The target is a bacterial Pleckstrin homology domain-containing protein from Enterococcus.

Target sequence: MMNEDGFLQLYTELQKIFSEEDLQELLIYPDDQQRFLVFHQKGMYVLENTAKKPFRYYPTSLLKPCSVYSCAGNFQLVIETIGGHTFKLLFEEQSKAYQVMTALMEIMT

Starting nanobody: QVQLQESGGGLVQAGGSLRLSCAASGRTSGIFGMGWYRQAPGKERELVATIYGQNYELYADSVRGRFTIARDNAKNTVYLQMNSLNPEDTAVYYCNARTFDRRTDEEYDYWGQGTQVTVSS

Predicted complex (target, then binder):
Amino acid sequence: MMNEDGFLQLYTELQKIFSEEDLQELLIYPDDQQRFLVFHQKGMYVLENTAKKPFRYYPTSLLKPCSVYSCAGNFQLVIETIGGHTFKLLFEEQSKAYQVMTALMEIMT
Amino acid sequence: QVQLQESGGGLVQAGGSLRLSCAASGRTSGIFGMGWYRQAPGKERELVATIYGQNYELYADSVRGRFTIARDNAKNTVYLQMNSLNPEDTAVYYCNARTFDRRTDEEYDYWGQGTQVTVSS
């Protein structure tokens, strides 16, 4: 689904965090609650649309290995912190979910 | 300034495939998004696909499932794989780069010259 206006608002916040060169290297995933999970090097930045919470940061050492679950014709990739917070990415295709899981597990190791 | 060079357009039969490429040169460090737009005769230029960062892809509904965008940041190059083409995809395809200049706090759009894609029935 195309939502360029929402992404451009996210980009304004990313400019405050990352250098011009780093912006090209980001991995960006929207979750099921309209948050953006942004991965760079060994860290995950969680961004929400509110001015009160610019971002939260988790070094990947504080993330459990992610898991893929199937449910009702969709696939969920679940990312969980050691502290028990969860983030869910939704995919229509199993191959996409596993592709992303593989990419994230490489960052986490 | 950013310069964009498209390639890969041409004439193809309906049901066929083409792969477009666009290479960026110049001040590429500020590019945060690259993509493809198209314009058919008598129509407004419309979004086809864009990619931000390494992986965040947006597609027009009319091409979702048939077209795939990919970016090679090391080469500042974006690709558009177009499958299952139909005559309605006939248009000039333009590469776009979106940049941010921290010195001026301004965003800029840069456009290629365009490459013609013609799909015959």

Every structure and every effect on binding described here is computed, not measured.

The first mutant is Tyr59Val, in the nanobody's CDR2 loop (residues are numbered sequentially along each chain). Tyr59 has no lasting contact with the target. Predicted affinity is about the same, so the starting design remains the current lead. Valine finds no partner either, which probably explains the tolerance, although the binder's Phe32 picks up a contact with target Leu23.

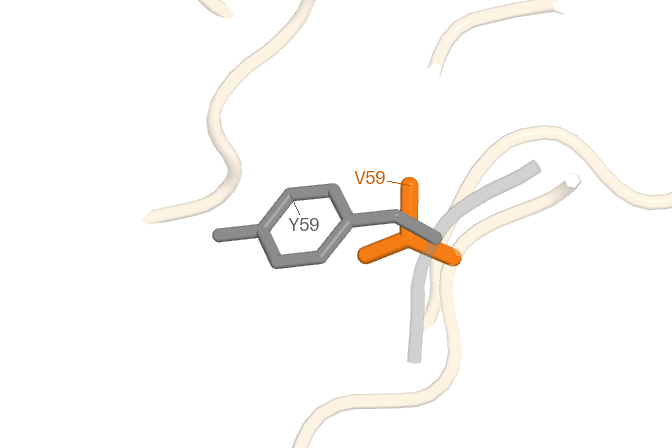
Tyr59Val, with the old side chain in gray and the new one in orange; target residues, blue in close-ups, are too distant to appear here. Only one of the repeated predictions is pictured each time, with dashes for its possible hydrogen bonds; the description keeps to bonds found in a majority of the models.

Tyr56Glu replaces a CDR2 ring that rests against the target's Phe7, Ile28, Pro30 and Phe36. Computed binding goes down sharply, and the mutant cannot be placed reliably on the target. Those four neighbors are all hydrophobic, so the likely problem is both the loss of the ring and the cost of pulling a charged group out of water.

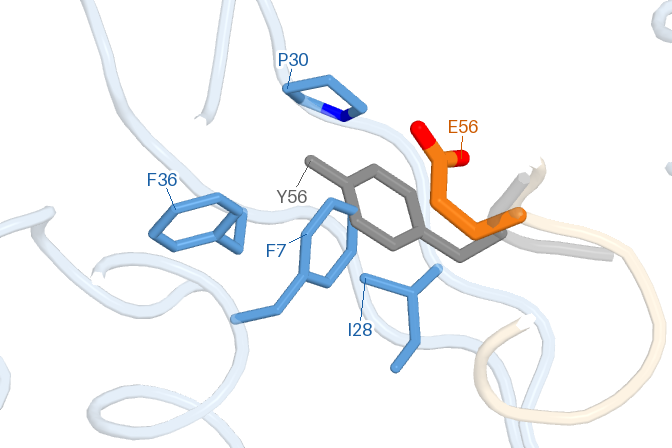
Tyr56Glu beside target Phe7, Ile28, Pro30 and Phe36.

Tyr56Met offers the same patch a flexible, nonpolar side chain. The modelled interface deteriorates, though less than with glutamate, and Tyr56 stays. Again there is no dependable structure to inspect, but the result suggests that hydrophobicity alone cannot replace a broad, rigid ring.

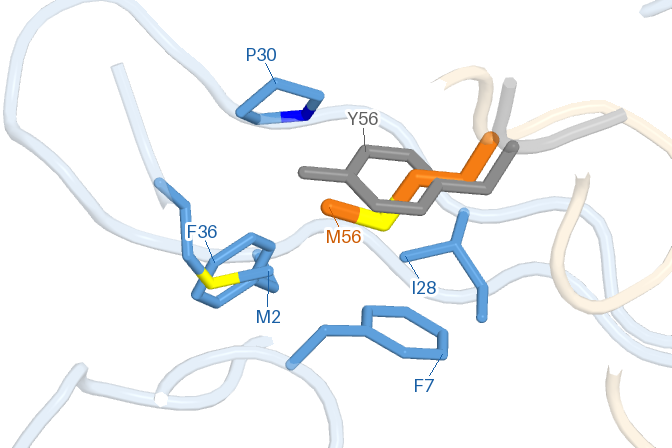
Tyr56Met with target Met2, Phe7, Ile28, Pro30 and Phe36.

Gly53Leu adds a side chain where CDR2 only grazes the target's Leu23, Gln24 and Leu26. Predicted affinity is higher, and this mutant becomes the current lead. Leu53 settles against target Phe7 and Tyr11, while the binder's Phe32 gains contacts with Phe7 and Leu8, and its Phe100 also reaches Leu8. Filling a hydrophobic gap seems to outweigh the hydrogen bonds lost between binder Thr28 and target Gln24, and between binder Gln54 and the backbone of target Glu25.

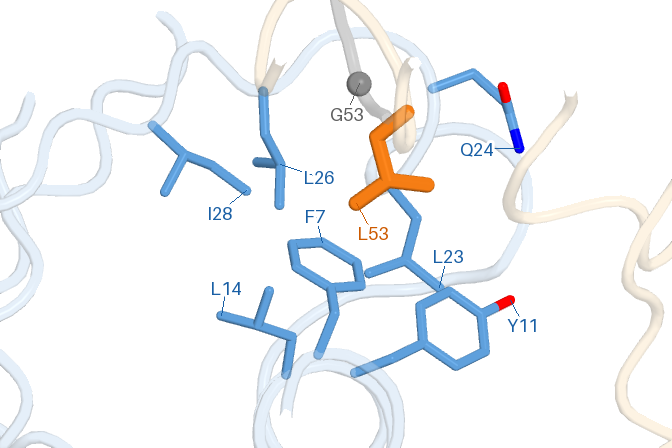
Gly53Leu among target residues including Phe7, Tyr11, Leu23, Gln24 and Leu26.

The next mutant combines Leu53Val, Asn55Lys and Phe100Gln. Leu53 touches target Phe7 and Tyr11, while Asn55 lies against Leu27 and hydrogen-bonds to the backbone of Ile28. Phe100, in CDR3, covers the target's helical Leu8, Tyr11, Thr12 and Gln15. The modelled interface deteriorates severely, leaving no trustworthy arrangement of the two proteins. Reduced hydrophobic contact and a missing backbone hydrogen bond are both plausible causes, but no single mutation can be blamed.

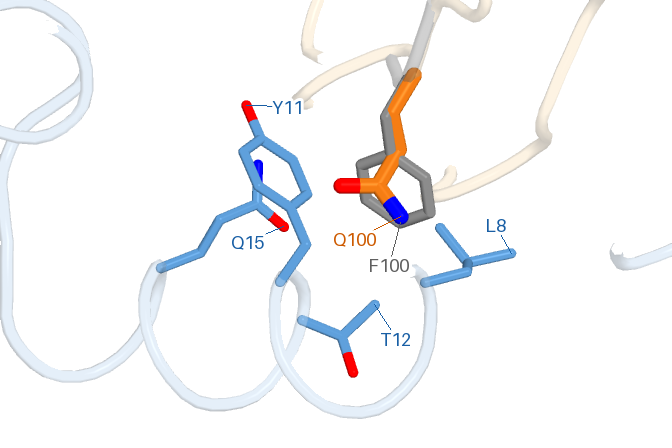
Phe100Gln, laid onto the earlier design's pose, with target Leu8, Tyr11, Thr12 and Gln15.

Tyr52Trp enlarges a CDR2 ring that leans on target Phe7. Computed binding holds about level, and the current lead keeps its tyrosine. Tryptophan touches target Glu4 as well as Phe7, but the binder's Phe32 lets go of Phe7 and its Phe100 loses Leu8 and Thr12. The larger ring appears to fit, with gains and losses roughly cancelling.

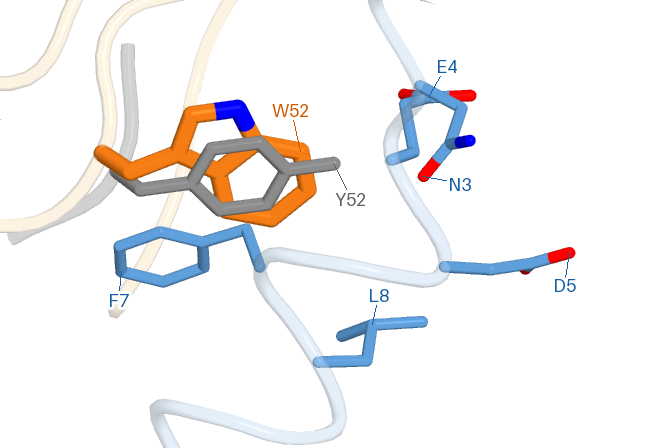
Tyr52Trp near target Asn3, Glu4, Asp5, Phe7 and Leu8.

Tyr56Gln puts a neutral amide in place of the ring that covers target Phe7, Ile28, Pro30 and Phe36. Predicted affinity is lower. Of those partners, glutamine keeps only Phe7, and it forms a hydrogen bond to target Tyr11 as the nanobody shifts position. The binder's Leu53 trades target Phe7 for Leu23, and its Gln54 leaves Leu27. The new contacts apparently do not repay the loss of the ring's hydrophobic seat.

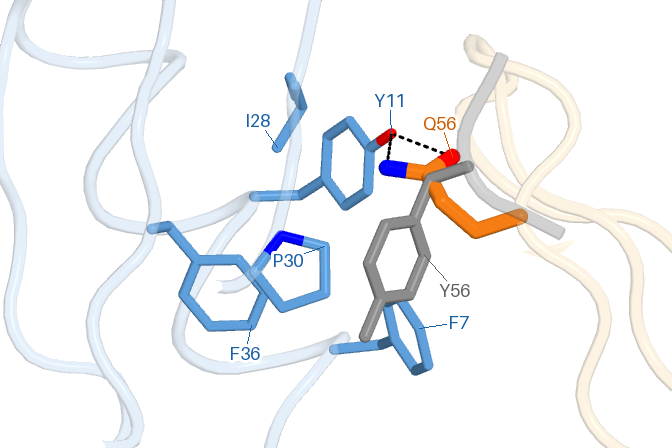
Tyr56Gln with target Phe7, Tyr11, Ile28, Pro30 and Phe36.

Tyr52Ser, Tyr56Val and Arg98Met come together in one mutant. Both tyrosines touch target Phe7, with Tyr56 also covering Ile28, Pro30 and Phe36, whereas Arg98 in CDR3 just brushes target Leu8. Computed binding goes down steeply, and no reliable docking emerges. Removing two rings around Phe7 could account for this, though their share cannot be separated from the arginine's.

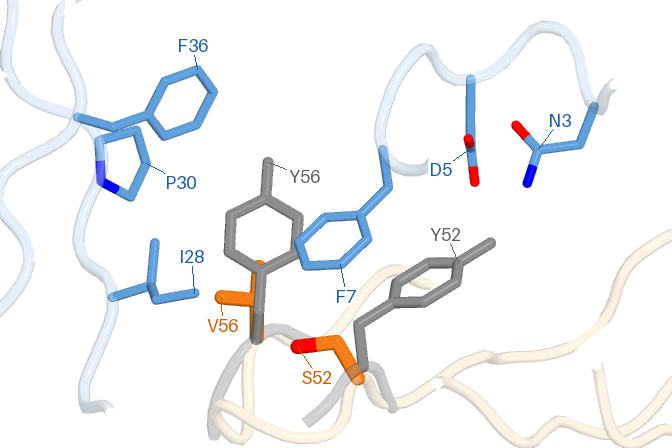
Tyr56Val and Tyr52Ser, laid onto the earlier design's pose, with target residues including Phe7, Ile28, Pro30 and Phe36.

Leu53Asn swaps the leucine lying against target Phe7 and Tyr11 for a polar residue of similar size. The modelled interface deteriorates, so leucine is retained. Asparagine turns to other partners, touching target Ile28 and hydrogen-bonding to the backbone of Leu23, while the binder's Phe100 loses Leu8, Tyr11 and Thr12. This suggests that leucine's value lies in presenting a nonpolar surface to the two target rings, beyond simply taking up room.

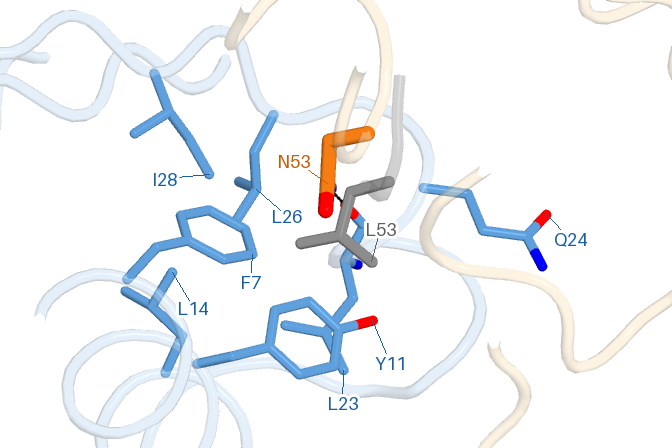
Leu53Asn among target residues including Phe7, Tyr11, Leu23 and Ile28.

Leu58Phe changes a CDR2 residue that has no consistent target partner in the current lead. Predicted affinity comes out lower. Phenylalanine reaches target Asn3 and Glu4, but the binder's Phe32, Tyr56 and Phe100 lose their contacts with target Phe7, Phe36 and Leu8, respectively. Extra bulk against this polar stretch may disturb more useful packing elsewhere.

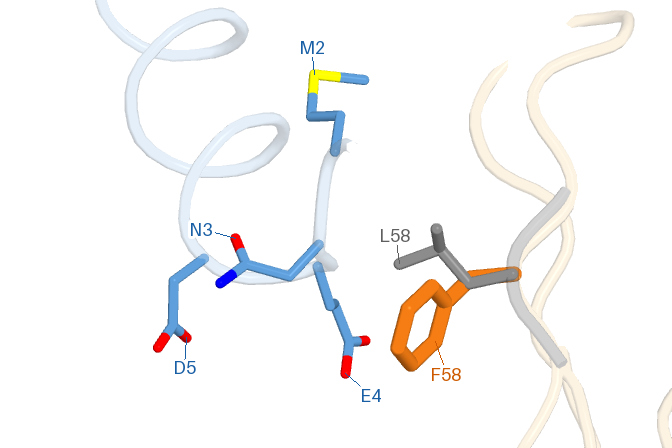
Leu58Phe next to target Met2, Asn3, Glu4 and Asp5.

In CDR3, Glu107Phe replaces an acidic side chain that sits against target Leu8. Computed binding goes up, and the current lead now carries both Leu53 and Phe107. The new ring spans Leu8, Tyr11 and Thr12 on one face of a target helix. The binder's Phe100 gives up Leu8 and Thr12, and its Tyr52 regains a hydrogen bond to target Glu4. An aromatic ring probably suits this largely nonpolar surface better than a carboxylate does.

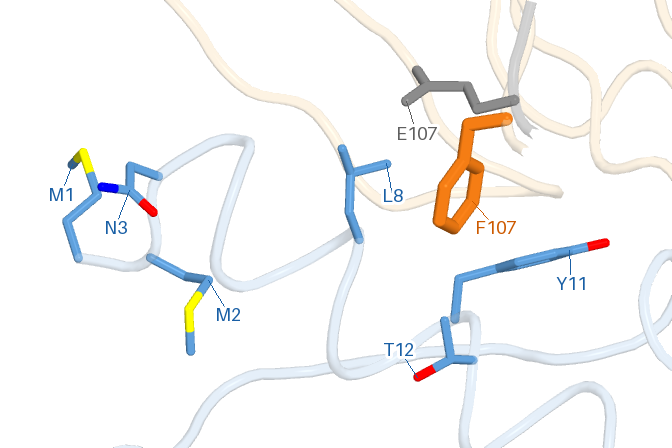
Glu107Phe with target residues including Leu8, Tyr11 and Thr12.

Tyr52Gly removes the side chain that now hydrogen-bonds to target Glu4 and rests on Phe7. Predicted affinity is far lower, and the mutant's position on the target is uncertain. Since tryptophan is tolerated here, a large ring seems to be the main requirement, although glycine may also make the loop too flexible.

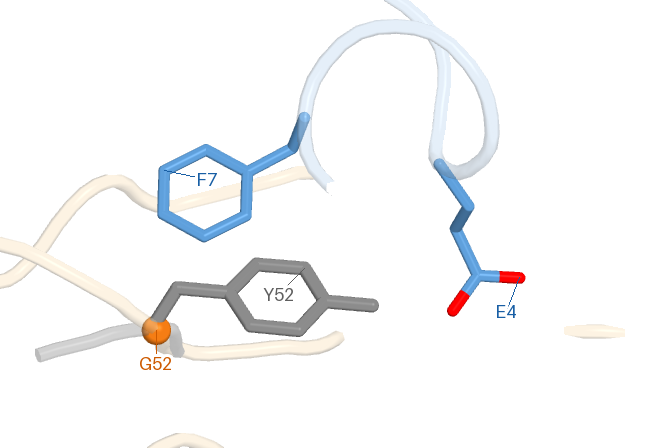
Tyr52Gly, laid onto the earlier design's pose, with target Glu4 and Phe7.

Tyr56Phe deletes just the hydroxyl from a ring that currently touches target Met2, Phe7, Pro30 and Phe36. Computed binding is essentially unchanged, and the current lead stays as it is. Phenylalanine keeps all those partners and adds Ile28. Set beside glutamate, methionine and glutamine, this points to the aromatic ring as the useful part of Tyr56.

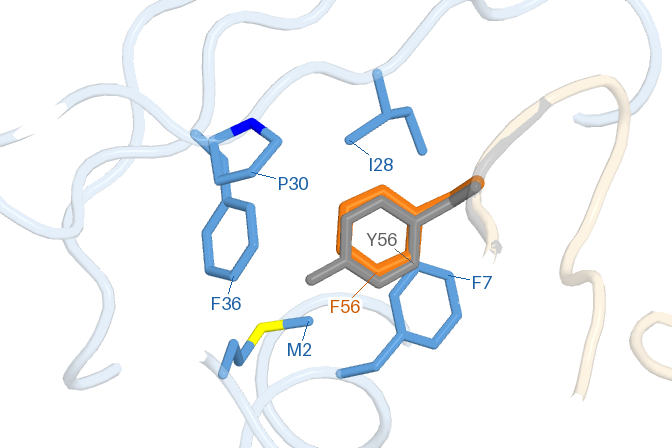
Tyr56Phe against target Met2, Phe7, Ile28, Pro30 and Phe36.

Another mutant joins Tyr56Phe, on that same patch, with Gln54Asn and Phe100Asn. Gln54 hydrogen-bonds to the backbone of target Glu25 and Leu26 and lies against Leu27, while Phe100 touches target Tyr11 and Gln15. The modelled interface deteriorates. Phe56 holds its patch, and Asn100 still touches Tyr11 and hydrogen-bonds to Gln15, but Asn54 only skims the target from Gln24 to Leu27. Because Tyr56Phe alone is neutral, suspicion falls on one or both asparagines.

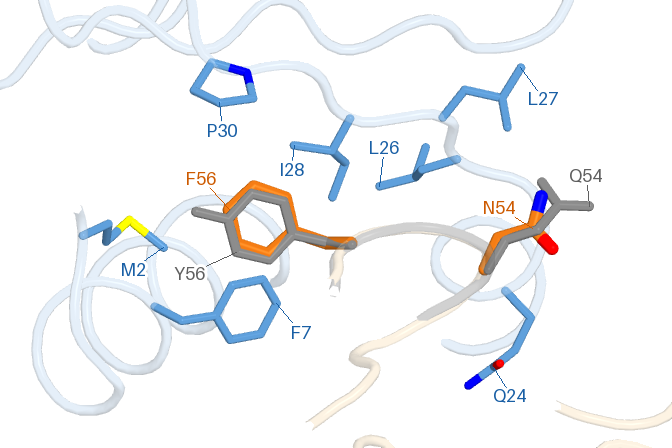
Tyr56Phe and Gln54Asn with target residues including Phe7, Gln24, Leu26, Leu27, Ile28 and Pro30.

Gln54Asn by itself shortens, by one carbon, the side chain that reaches target Glu25, Leu26 and Leu27. Computed binding goes down, and glutamine stays. Asparagine hydrogen-bonds to the backbone of target Gln24 and Leu26, but loses the bond to Glu25 and the contact with Leu27. Glutamine's length probably lets it bond and pack at once. This mutation could explain the preceding result, which leaves the effect of Phe100Asn unresolved.

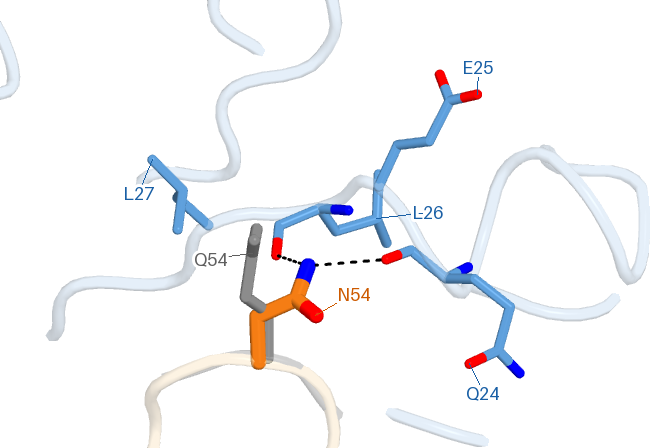
Gln54Asn alongside target Gln24, Glu25, Leu26 and Leu27.

Ser29Thr and Phe32Met in CDR1 are combined with Arg102Lys in CDR3. Ser29 has no persistent partner, Phe32 touches target Phe7, Leu8 and Tyr11, and Arg102 hydrogen-bonds to the backbone of target Gln15 and Phe18. Predicted affinity is higher, and all three mutations enter the current lead. Thr29 just grazes target Glu20, Met32 touches only Tyr11, and Lys102 rests on Gln15 without arginine's hydrogen bonds. Elsewhere, the binder's Tyr52 gains packing against target Glu4 and Leu8 and its Phe100 recovers Thr12, while its Tyr37 and Leu47 lose contact with Glu4. The mutated residues' own contacts do not explain the gain. Their neighbors may settle better, but none of the three can be credited individually.

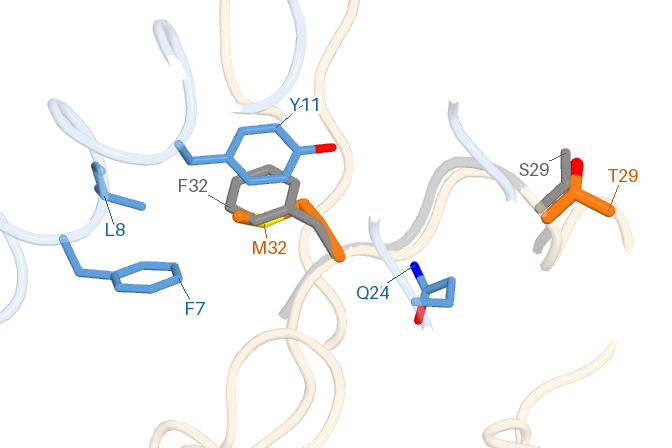
Phe32Met and Ser29Thr with target Phe7, Leu8, Tyr11 and Gln24.

That mutant is the best design overall, carrying Ser29Thr, Phe32Met, Gly53Leu, Arg102Lys and Glu107Phe. Its predicted affinity is far higher than the starting nanobody's, though confidence in the modelled interface is only moderate.

Final nanobody: QVQLQESGGGLVQAGGSLRLSCAASGRTTGIMGMGWYRQAPGKERELVATIYLQNYELYADSVRGRFTIARDNAKNTVYLQMNSLNPEDTAVYYCNARTFDKRTDEFYDYWGQGTQVTVSS

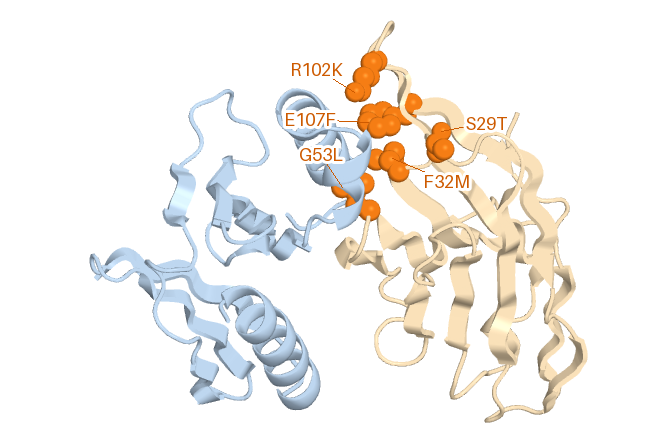
The whole final complex, with the target in pale blue, the binder in pale orange and the side chains that differ from the start as orange spheres.

For this target, the predictions favor a binder that covers the helical face formed by Phe7, Leu8, Tyr11 and Thr12, along with the neighboring strand residues Ile28, Pro30 and Phe36. CDR2 supplies much of that cover. It does best with a large aromatic residue at 52 (tyrosine or tryptophan), leucine at 53, and tyrosine or phenylalanine at 56. In CDR3, phenylalanine at 107 extends the nonpolar contact along the helix, next to the binder's Phe100.

Polar contacts frame this core in the model. The binder's Gln54 and Asn55 hydrogen-bond to the target backbone between Glu25 and Ile28, and its Tyr52 and Arg98 engage target Glu4, the arginine through a salt bridge. Asn55, Arg98 and Phe100 are never changed alone, so their importance is less certain, and Thr29, Met32 and Lys102 are supported only as a set. The predictions argue against removing the ring at 52 or 56, putting asparagine at 53, shortening Gln54 or enlarging Leu58 to phenylalanine. Above all, they favor keeping the hydrophobic core intact over trading part of it for a new hydrogen bond.